# Editing a minibinder for a cyanobacterial DUF2778 protein

The target was a DUF2778 domain-containing protein from Cyanophyceae, or possibly one domain of it. Its binding site centered on strands from both ends of the chain, bordered by loops and helical segments.

Target sequence: MDYFFIFSLHFDRDKGLDQGRLSINSLSKGTVQIFVATSSQENSQQPESFHKKGGLLPPQYRCGLPFWKVNLIPIAMNAVKGVEGAFYVISPHTVTTDKGGVRGDFGIHRDANAPGSLGCIVLSGDRFSAFEAAVKKLVAQGIKEVPLFVQYS

Starting binder sequence: DDDDDERLKYLVQQLVNSVRDYLSFDDDDDIDELSKEFFKYIKKNKEFRKIFKKSDDSDKFDEMLKLAFTILFDFLESKGLLKDDDDD

Computed backbone of the complex, before any changes:
Amino acid sequence: MDYFFIFSLHFDRDKGLDQGRLSINSLSKGTVQIFVATSSQENSQQPESFHKKGGLLPPQYRCGLPFWKVNLIPIAMNAVKGVEGAFYVISPHTVTTDKGGVRGDFGIHRDANAPGSLGCIVLSGDRFSAFEAAVKKLVAQGIKEVPLFVQYS
Amino acid sequence: DDDDDERLKYLVQQLVNSVRDYLSFDDDDDIDELSKEFFKYIKKNKEFRKIFKKSDDSDKFDEMLKLAFTILFDFLESKGLLKDDDDD
Repeated sequence: MDYFFIFSLHFDRDKGLDQGRLSINSLSKGTVQIFVATSSQENSQQPESFHKKGGLLPPQYRCGLPFWKVNLIPIAMNAVKGVEGAFYVISPHTVTTDKGGVRGDFGIHRDANAPGSLGCIVLSGDRFSAFEAAVKKLVAQGIKEVPLFVQYS
Repeated sequence: DDDDDERLKYLVQQLVNSVRDYLSFDDDDDIDELSKEFFKYIKKNKEFRKIFKKSDDSDKFDEMLKLAFTILFDFLESKGLLKDDDDD
């Protein structure tokens, strides 16, 4: 199975909470589906935020990783404010960035209460529901985990 | 095989895009040129081509990606294309 996710954001143009993109990709099929997503508050969309608590999900190589991993079998967090539904764990659980920032507890979930994120990849309302449906199709094929590449430009 | 070449071109584009903020340049045309150069470089690596052809297995896919990033950073370092930490 050759599926992987990409989260991408362009710093100078992507200051809004609707400017990031989470995509499902296959080496053989190319880009399969794209969702609007974010990983930070509006004022945290710059490289310095990789190393600070509450900032953007760092690019994997800034954390000594070839890629992140996403568990496609979610944890149910219906009672957790700000999540209120499925939580798709991003691993490793904890990393230290190349400038010494300790980051962790990342996942993909609904943007439920306050706009934006503190490092998790979040999708609003119907966009998250569409993402969940797409993930269920992958799981139905026997795919339980995929690589995640994080791309900032 | 032409299908393998197109899959590898796509992969190379995503790998280079994933390290873009580490590069000493930021122009899209220079990024595209780097991708073409790296494609030619990694295509010659027999160990990589062998695992790339077997990457439909999820265990082989992750192993292939790890090797690809290793080769990419070796390539970038040898060409002096990485930023110094103090340049920012």

The 88-residue minibinder met the site mainly through two helices. Helix 1 ran from target L27 and F4 past Q151 to Y61, while helix 4 covered target F67, P147 and F149. All structures here were computed, so every effect on binding is a prediction and not a measurement. Each candidate was made from, and compared with, the best design so far, called the parent sequence.

## R7W/D62F

Binder R7, in helix 1, rested on target S28. Binder D62, in helix 4, touched target F67 and formed a salt bridge with K69. By the model's reckoning, R7W/D62F was a weaker binder than the parent sequence, and it was dropped.

W7 shifted to target L27, and F62 spread across target F67, K69, E145, V146 and P147. The salt bridge disappeared, as did a backbone hydrogen bond from binder D56 to target M1. These losses may have outweighed the added packing, though neither edit was tested alone.

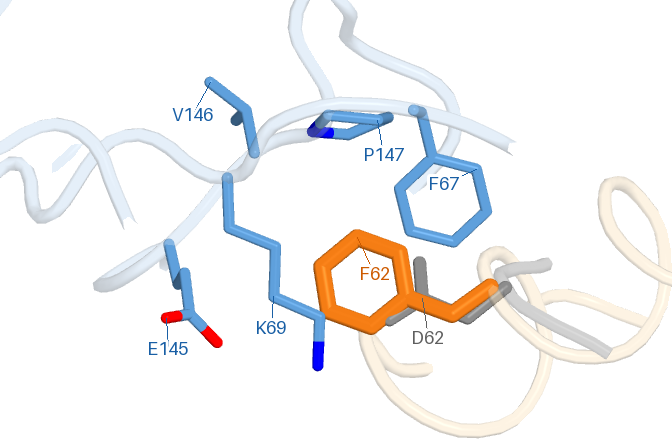
D62F is shown with the old side chain in gray, the new one in orange, and target F67, K69, E145, V146 and P147 in blue. Each close-up shows one of several predicted models, with close polar atoms joined by dashes; the text follows the consensus of the predictions, so the two can differ.

## Y10M/R20I

In helix 1, binder Y10 lay against target F4, L27 and G30 and hydrogen-bonded to N25, while binder R20 touched target S153. Predicted affinity fell sharply after Y10M/R20I, so the parent sequence stayed.

The candidate could not be placed reliably on the target, leaving its contacts unknown. Losing the broad aromatic ring is a plausible cause, but R20I may have contributed.

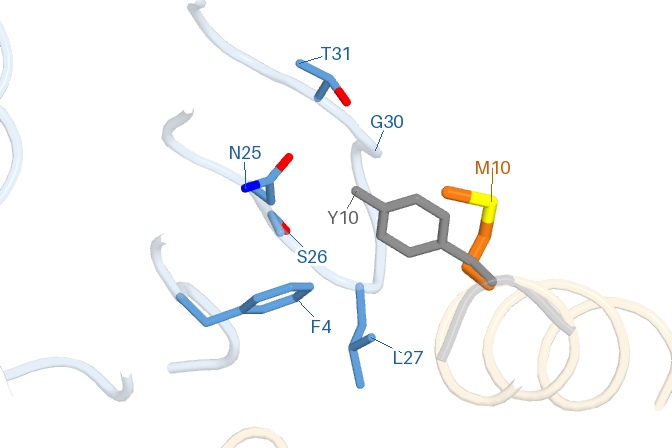
Y10M is overlaid on the parent's pose, near target F4, N25, L27 and G30.

## S18Q

Binder S18, a small polar residue in helix 1, hydrogen-bonded to target Q151. Following S18Q, the modeled complex was less stable, and the edit was discarded.

Q18 made hydrogen bonds to target Q60 and Q151 and leaned on F149. However, binder Q14 lost its hydrogen bonds to target Q151, and binder N17 lost contact with it too. The longer side chain probably gained its contacts at its neighbors' expense.

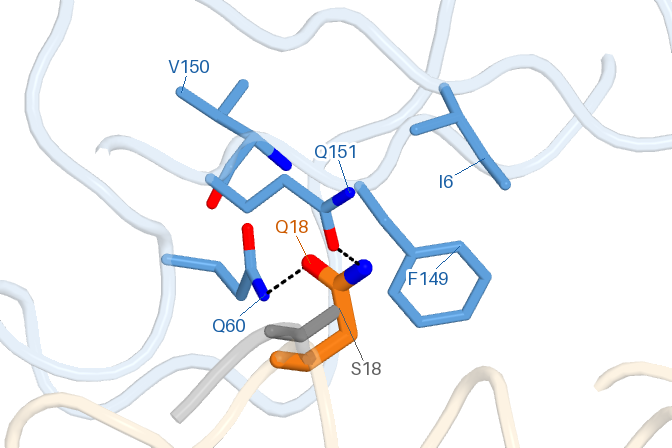
S18Q appears beside target I6, Q60, F149, V150 and Q151.

## L11W

Binder L11, in helix 1, made a hydrophobic contact with target L27. The model rated L11W a far weaker binder than the parent sequence, so leucine remained.

No dependable binding arrangement emerged. Tryptophan may simply be too bulky here, although there were no contacts to confirm this.

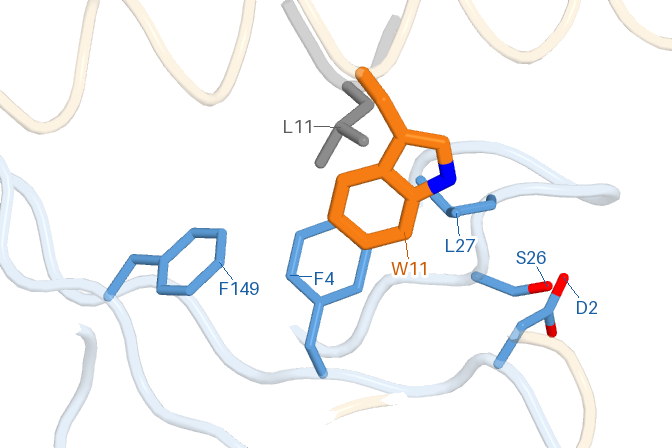
L11W is superimposed on the parent's pose, with target D2, F4, S26, L27 and F149.

## D21L

Near the end of helix 1, binder D21 formed a hydrogen bond with target Y61 and a salt bridge with target R62. Computed affinity increased with D21L, and this candidate became the parent sequence.

L21 traded those polar partners for target F11, F50 and Y152, while binder K66 lost touch with target F67. Burying leucine against aromatic rings likely repaid more than the polar bonds, which must compete with water.

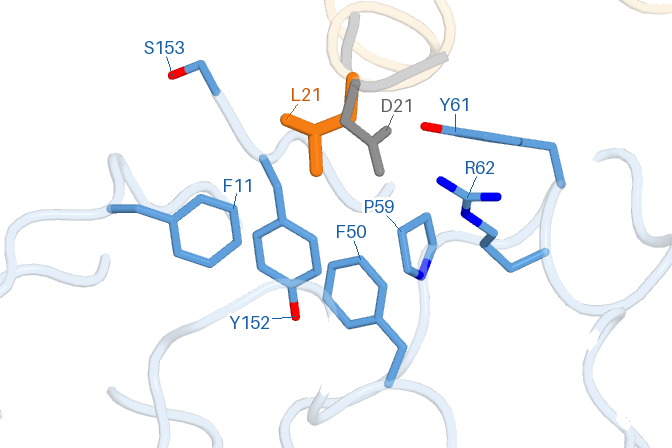
D21L is shown among target F11, F50, Y61, R62 and Y152.

## L11V

This edit shortened binder L11, which still sat against target L27. Following L11V, the complex was predicted to be much less stable, and the edit was rejected.

V11 still reached target L27, and some contacts even appeared elsewhere, so the contacts do not explain the drop. Valine suits helices less well than leucine and may fill the space less snugly. Together with L11W, this suggests a need for leucine's particular size and shape.

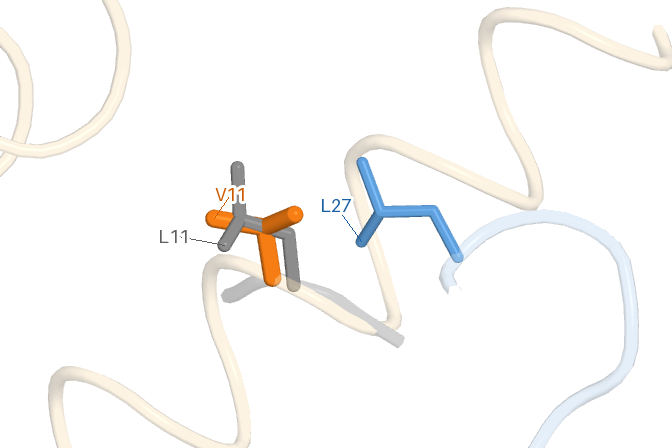
L11V is drawn next to target L27.

## R7H/D56I

In this parent sequence, binder R7 only grazed target D2, L27 and S28. Binder loop residue D56 shared a backbone hydrogen bond with target M1 but sat near the like charge of target D2. By the model's estimate, R7H/D56I bound about as well as the parent sequence, and it was not adopted.

H7 settled on target L27 and S28, while I56 had little contact with the target. Relief of charge repulsion may have offset the lost hydrogen bond.

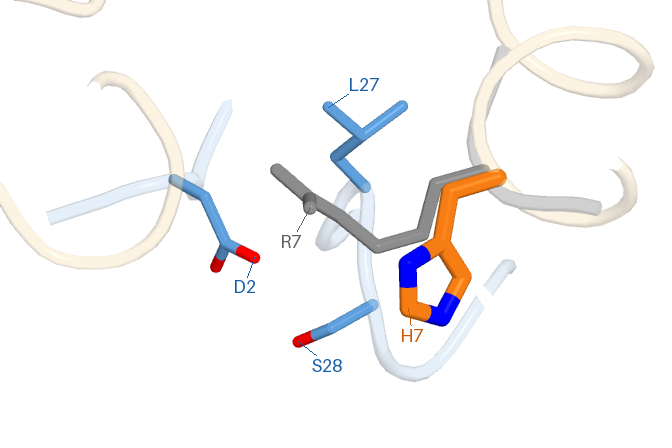
R7H appears with target D2, L27 and S28.

## Y10W

Binder Y10 still covered target F4, L27 and G30, with a hydrogen bond to N25. Predicted affinity rose after Y10W, and the edit joined D21L in the parent sequence.

W10 gave up the hydrogen bond but lay across target F4, N25, S26, L27 and G30. Binder L15 and F52 gained contacts with target F149 and L27, respectively, while binder Q14 left target F4. This patch seems to reward a broad ring more than a hydroxyl group, which also fits the Y10M/R20I result.

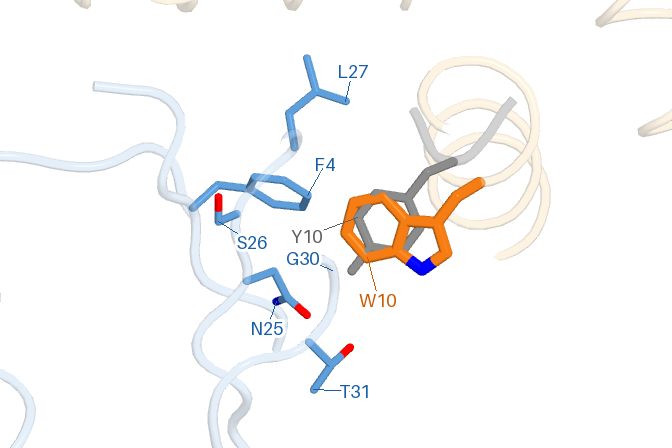
Y10W is shown against target F4, N25, S26, L27 and G30.

## Y22R/F69M

Binder Y22, in helix 1, touched target Y61, and binder F69, in helix 4, touched target F67 and F149. Following Y22R/F69M, the modeled complex was more stable, and both edits were carried forward.

R22 stayed on target Y61, and M69 kept only target F149. Binder L65 now reached F149 too, and binder S18 gained a hydrogen bond to target Q60. Binder Q14 lost its contact with target F149, and binder D85 its backbone hydrogen bond to target K99. Flexible methionine may have let the helices settle better, but the credit cannot be divided between the edits.

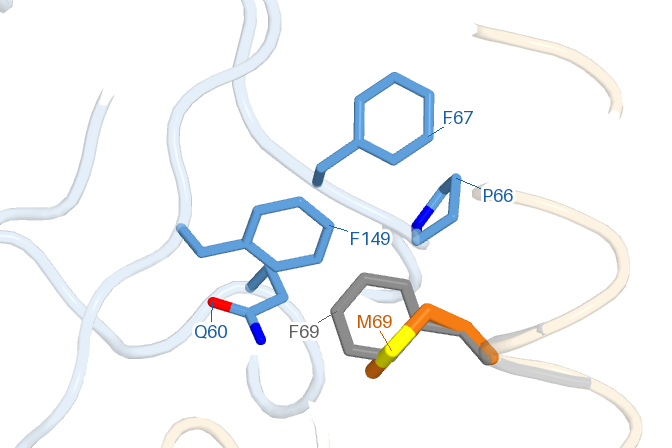
F69M appears among target Q60, P66, F67 and F149.

## D88S

Binder D88, at the tip of the acidic tail, formed a salt bridge with target K99. The model judged D88S about as good a binder as the parent sequence, which was retained.

S88 merely brushed target P47, while binder D87 took over the salt bridge. Neighboring aspartates can apparently stand in for one another.

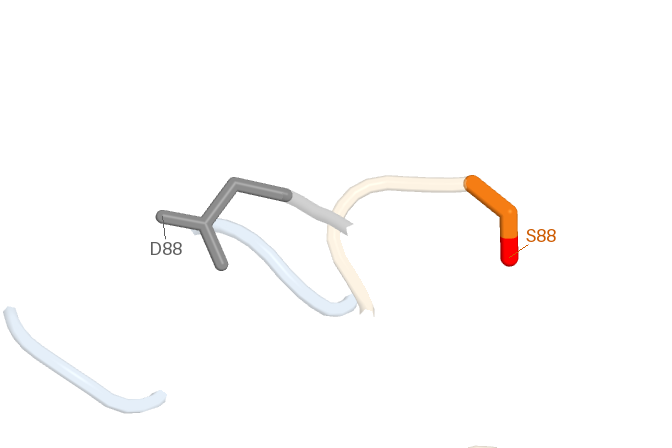
D88S is shown with the parent overlaid on the new pose and no target residue near enough to draw.

## R7D/D86E

Binder R7 now rested on target L27 and S28, and D86 in the binder's tail skimmed target K99. Expected affinity was roughly maintained after R7D/D86E, and neither edit was kept.

D7 touched target L27, and E86 found no lasting partner. Tolerance of the charge reversal suggests that position 7 did not need a positive charge.

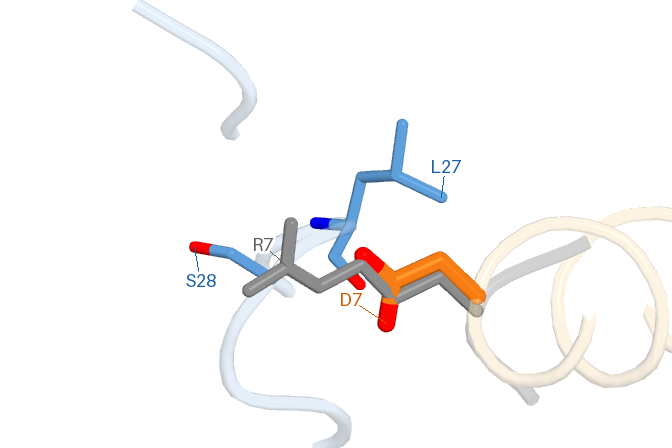
R7D is drawn beside target L27 and S28.

## D86M

This edit removed the charge from binder D86, which had only glancing contact with target K99. Following D86M, the computed complex was about equally stable, and the parent sequence stood.

M86 lay against target R62 and D98 and made a backbone hydrogen bond to K99. The cost of ordering a flexible tail may have canceled those gains.

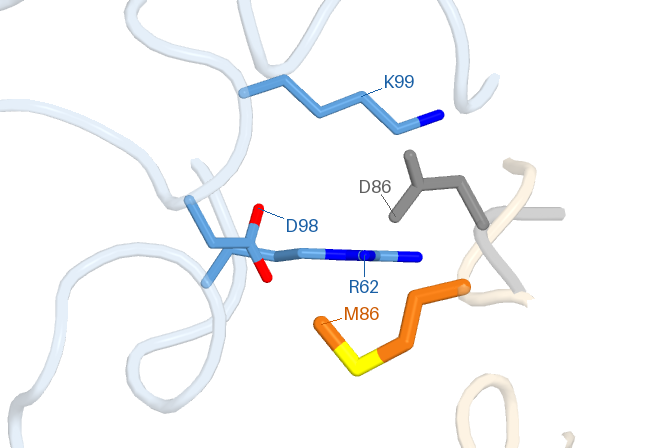
D86M appears with target R62, D98 and K99.

## R7L/S18Q

Binder R7 contacted target L27 and S28, while binder S18 hydrogen-bonded to target Q60 and touched F149. By the model's reckoning, R7L/S18Q bound far more weakly than the parent sequence, and it was dropped.

L7 touched only target L27. Q18 kept serine's partners and added target Q151, but binder Q14 and N17 again lost their hold on that residue. The repeat points to glutamine as a likely cause, though R7L or the changed parent sequence may have deepened the loss.

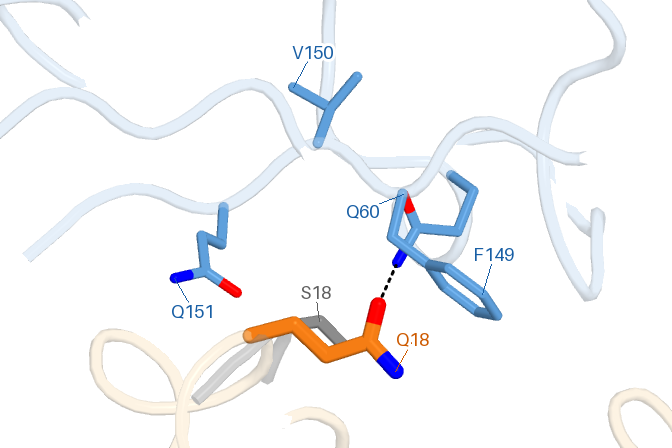
S18Q is shown near target Q60, F149, V150 and Q151.

## D87L

Binder D87, in the tail, had no persistent contact with the target. Predicted affinity was essentially unchanged by D87L, and the edit was left out.

L87 found no partner either, probably because this position mostly faced solvent.

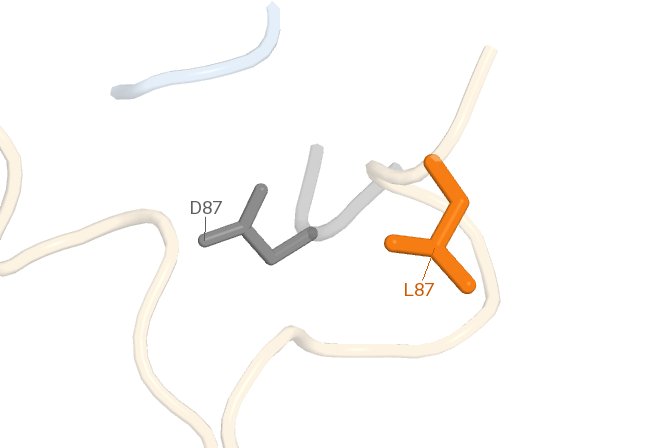
D87L is shown with the parent superimposed on the new pose and no target residue within drawing range.

## D86E

This edit lengthened binder D86, at the fringe of target K99, while preserving its charge. Following D86E, the modeled complex was about as stable as before, and the parent sequence was kept.

E86 again made no lasting contact. Its neutrality alone suggests that R7D had also been close to neutral in the earlier pair.

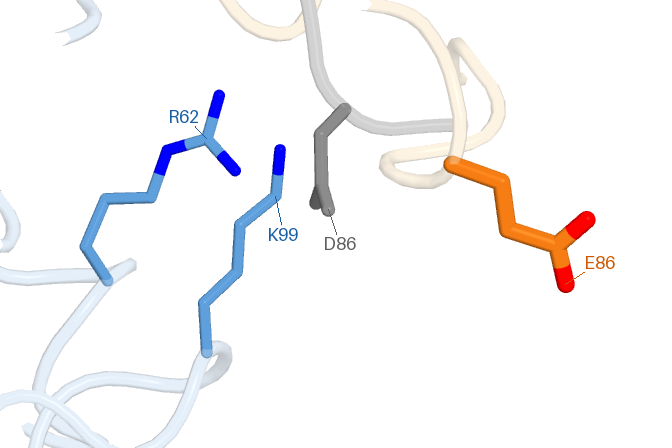
D86E appears with target R62 and K99.

## The resulting design

The best design overall carried Y10W/D21L/Y22R/F69M. It was predicted to bind far better than the starting design, and its interface was modeled with confidence.

Final binder sequence: DDDDDERLKWLVQQLVNSVRLRLSFDDDDDIDELSKEFFKYIKKNKEFRKIFKKSDDSDKFDEMLKLAMTILFDFLESKGLLKDDDDD

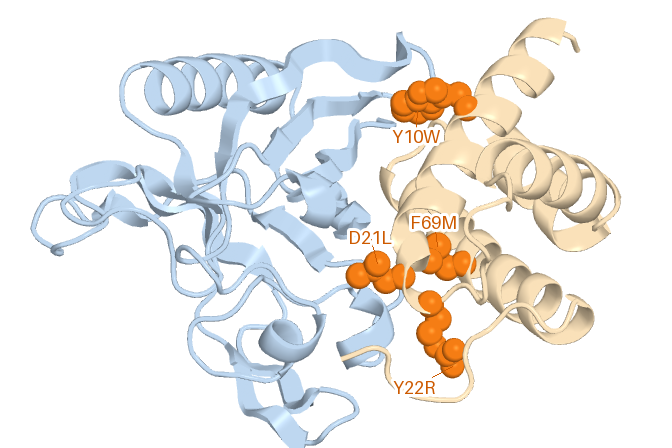
The whole final complex is shown with the target in pale blue, the binder in pale orange, and side chains changed from the start as orange spheres.

## What this target wants from a binder

The predictions favor hydrophobic anchors at both ends of binder helix 1. These are a broad aromatic at position 10 over target F4 and L27, leucine beside it at 11, and leucine at 21 against target F11, F50 and Y152. Between them they favor polar Q14 and N17 on target Q151, with a small serine at binder position 18 leaving them room.

On helix 4, binder F61, L65, M69 and F73 supplied nonpolar cover for target F4, F67, F149 and Y61, while binder D62 paired with target K69. Binder M69 and R22 were favored together but never tested apart.

The predictions argue against tryptophan or valine at binder position 11, glutamine at 18, and the pairs Y10M/R20I and R7W/D62F. Edits to the tail, or involving position 7, brought no predicted gain. A new contact is best judged together with the existing contacts it displaces.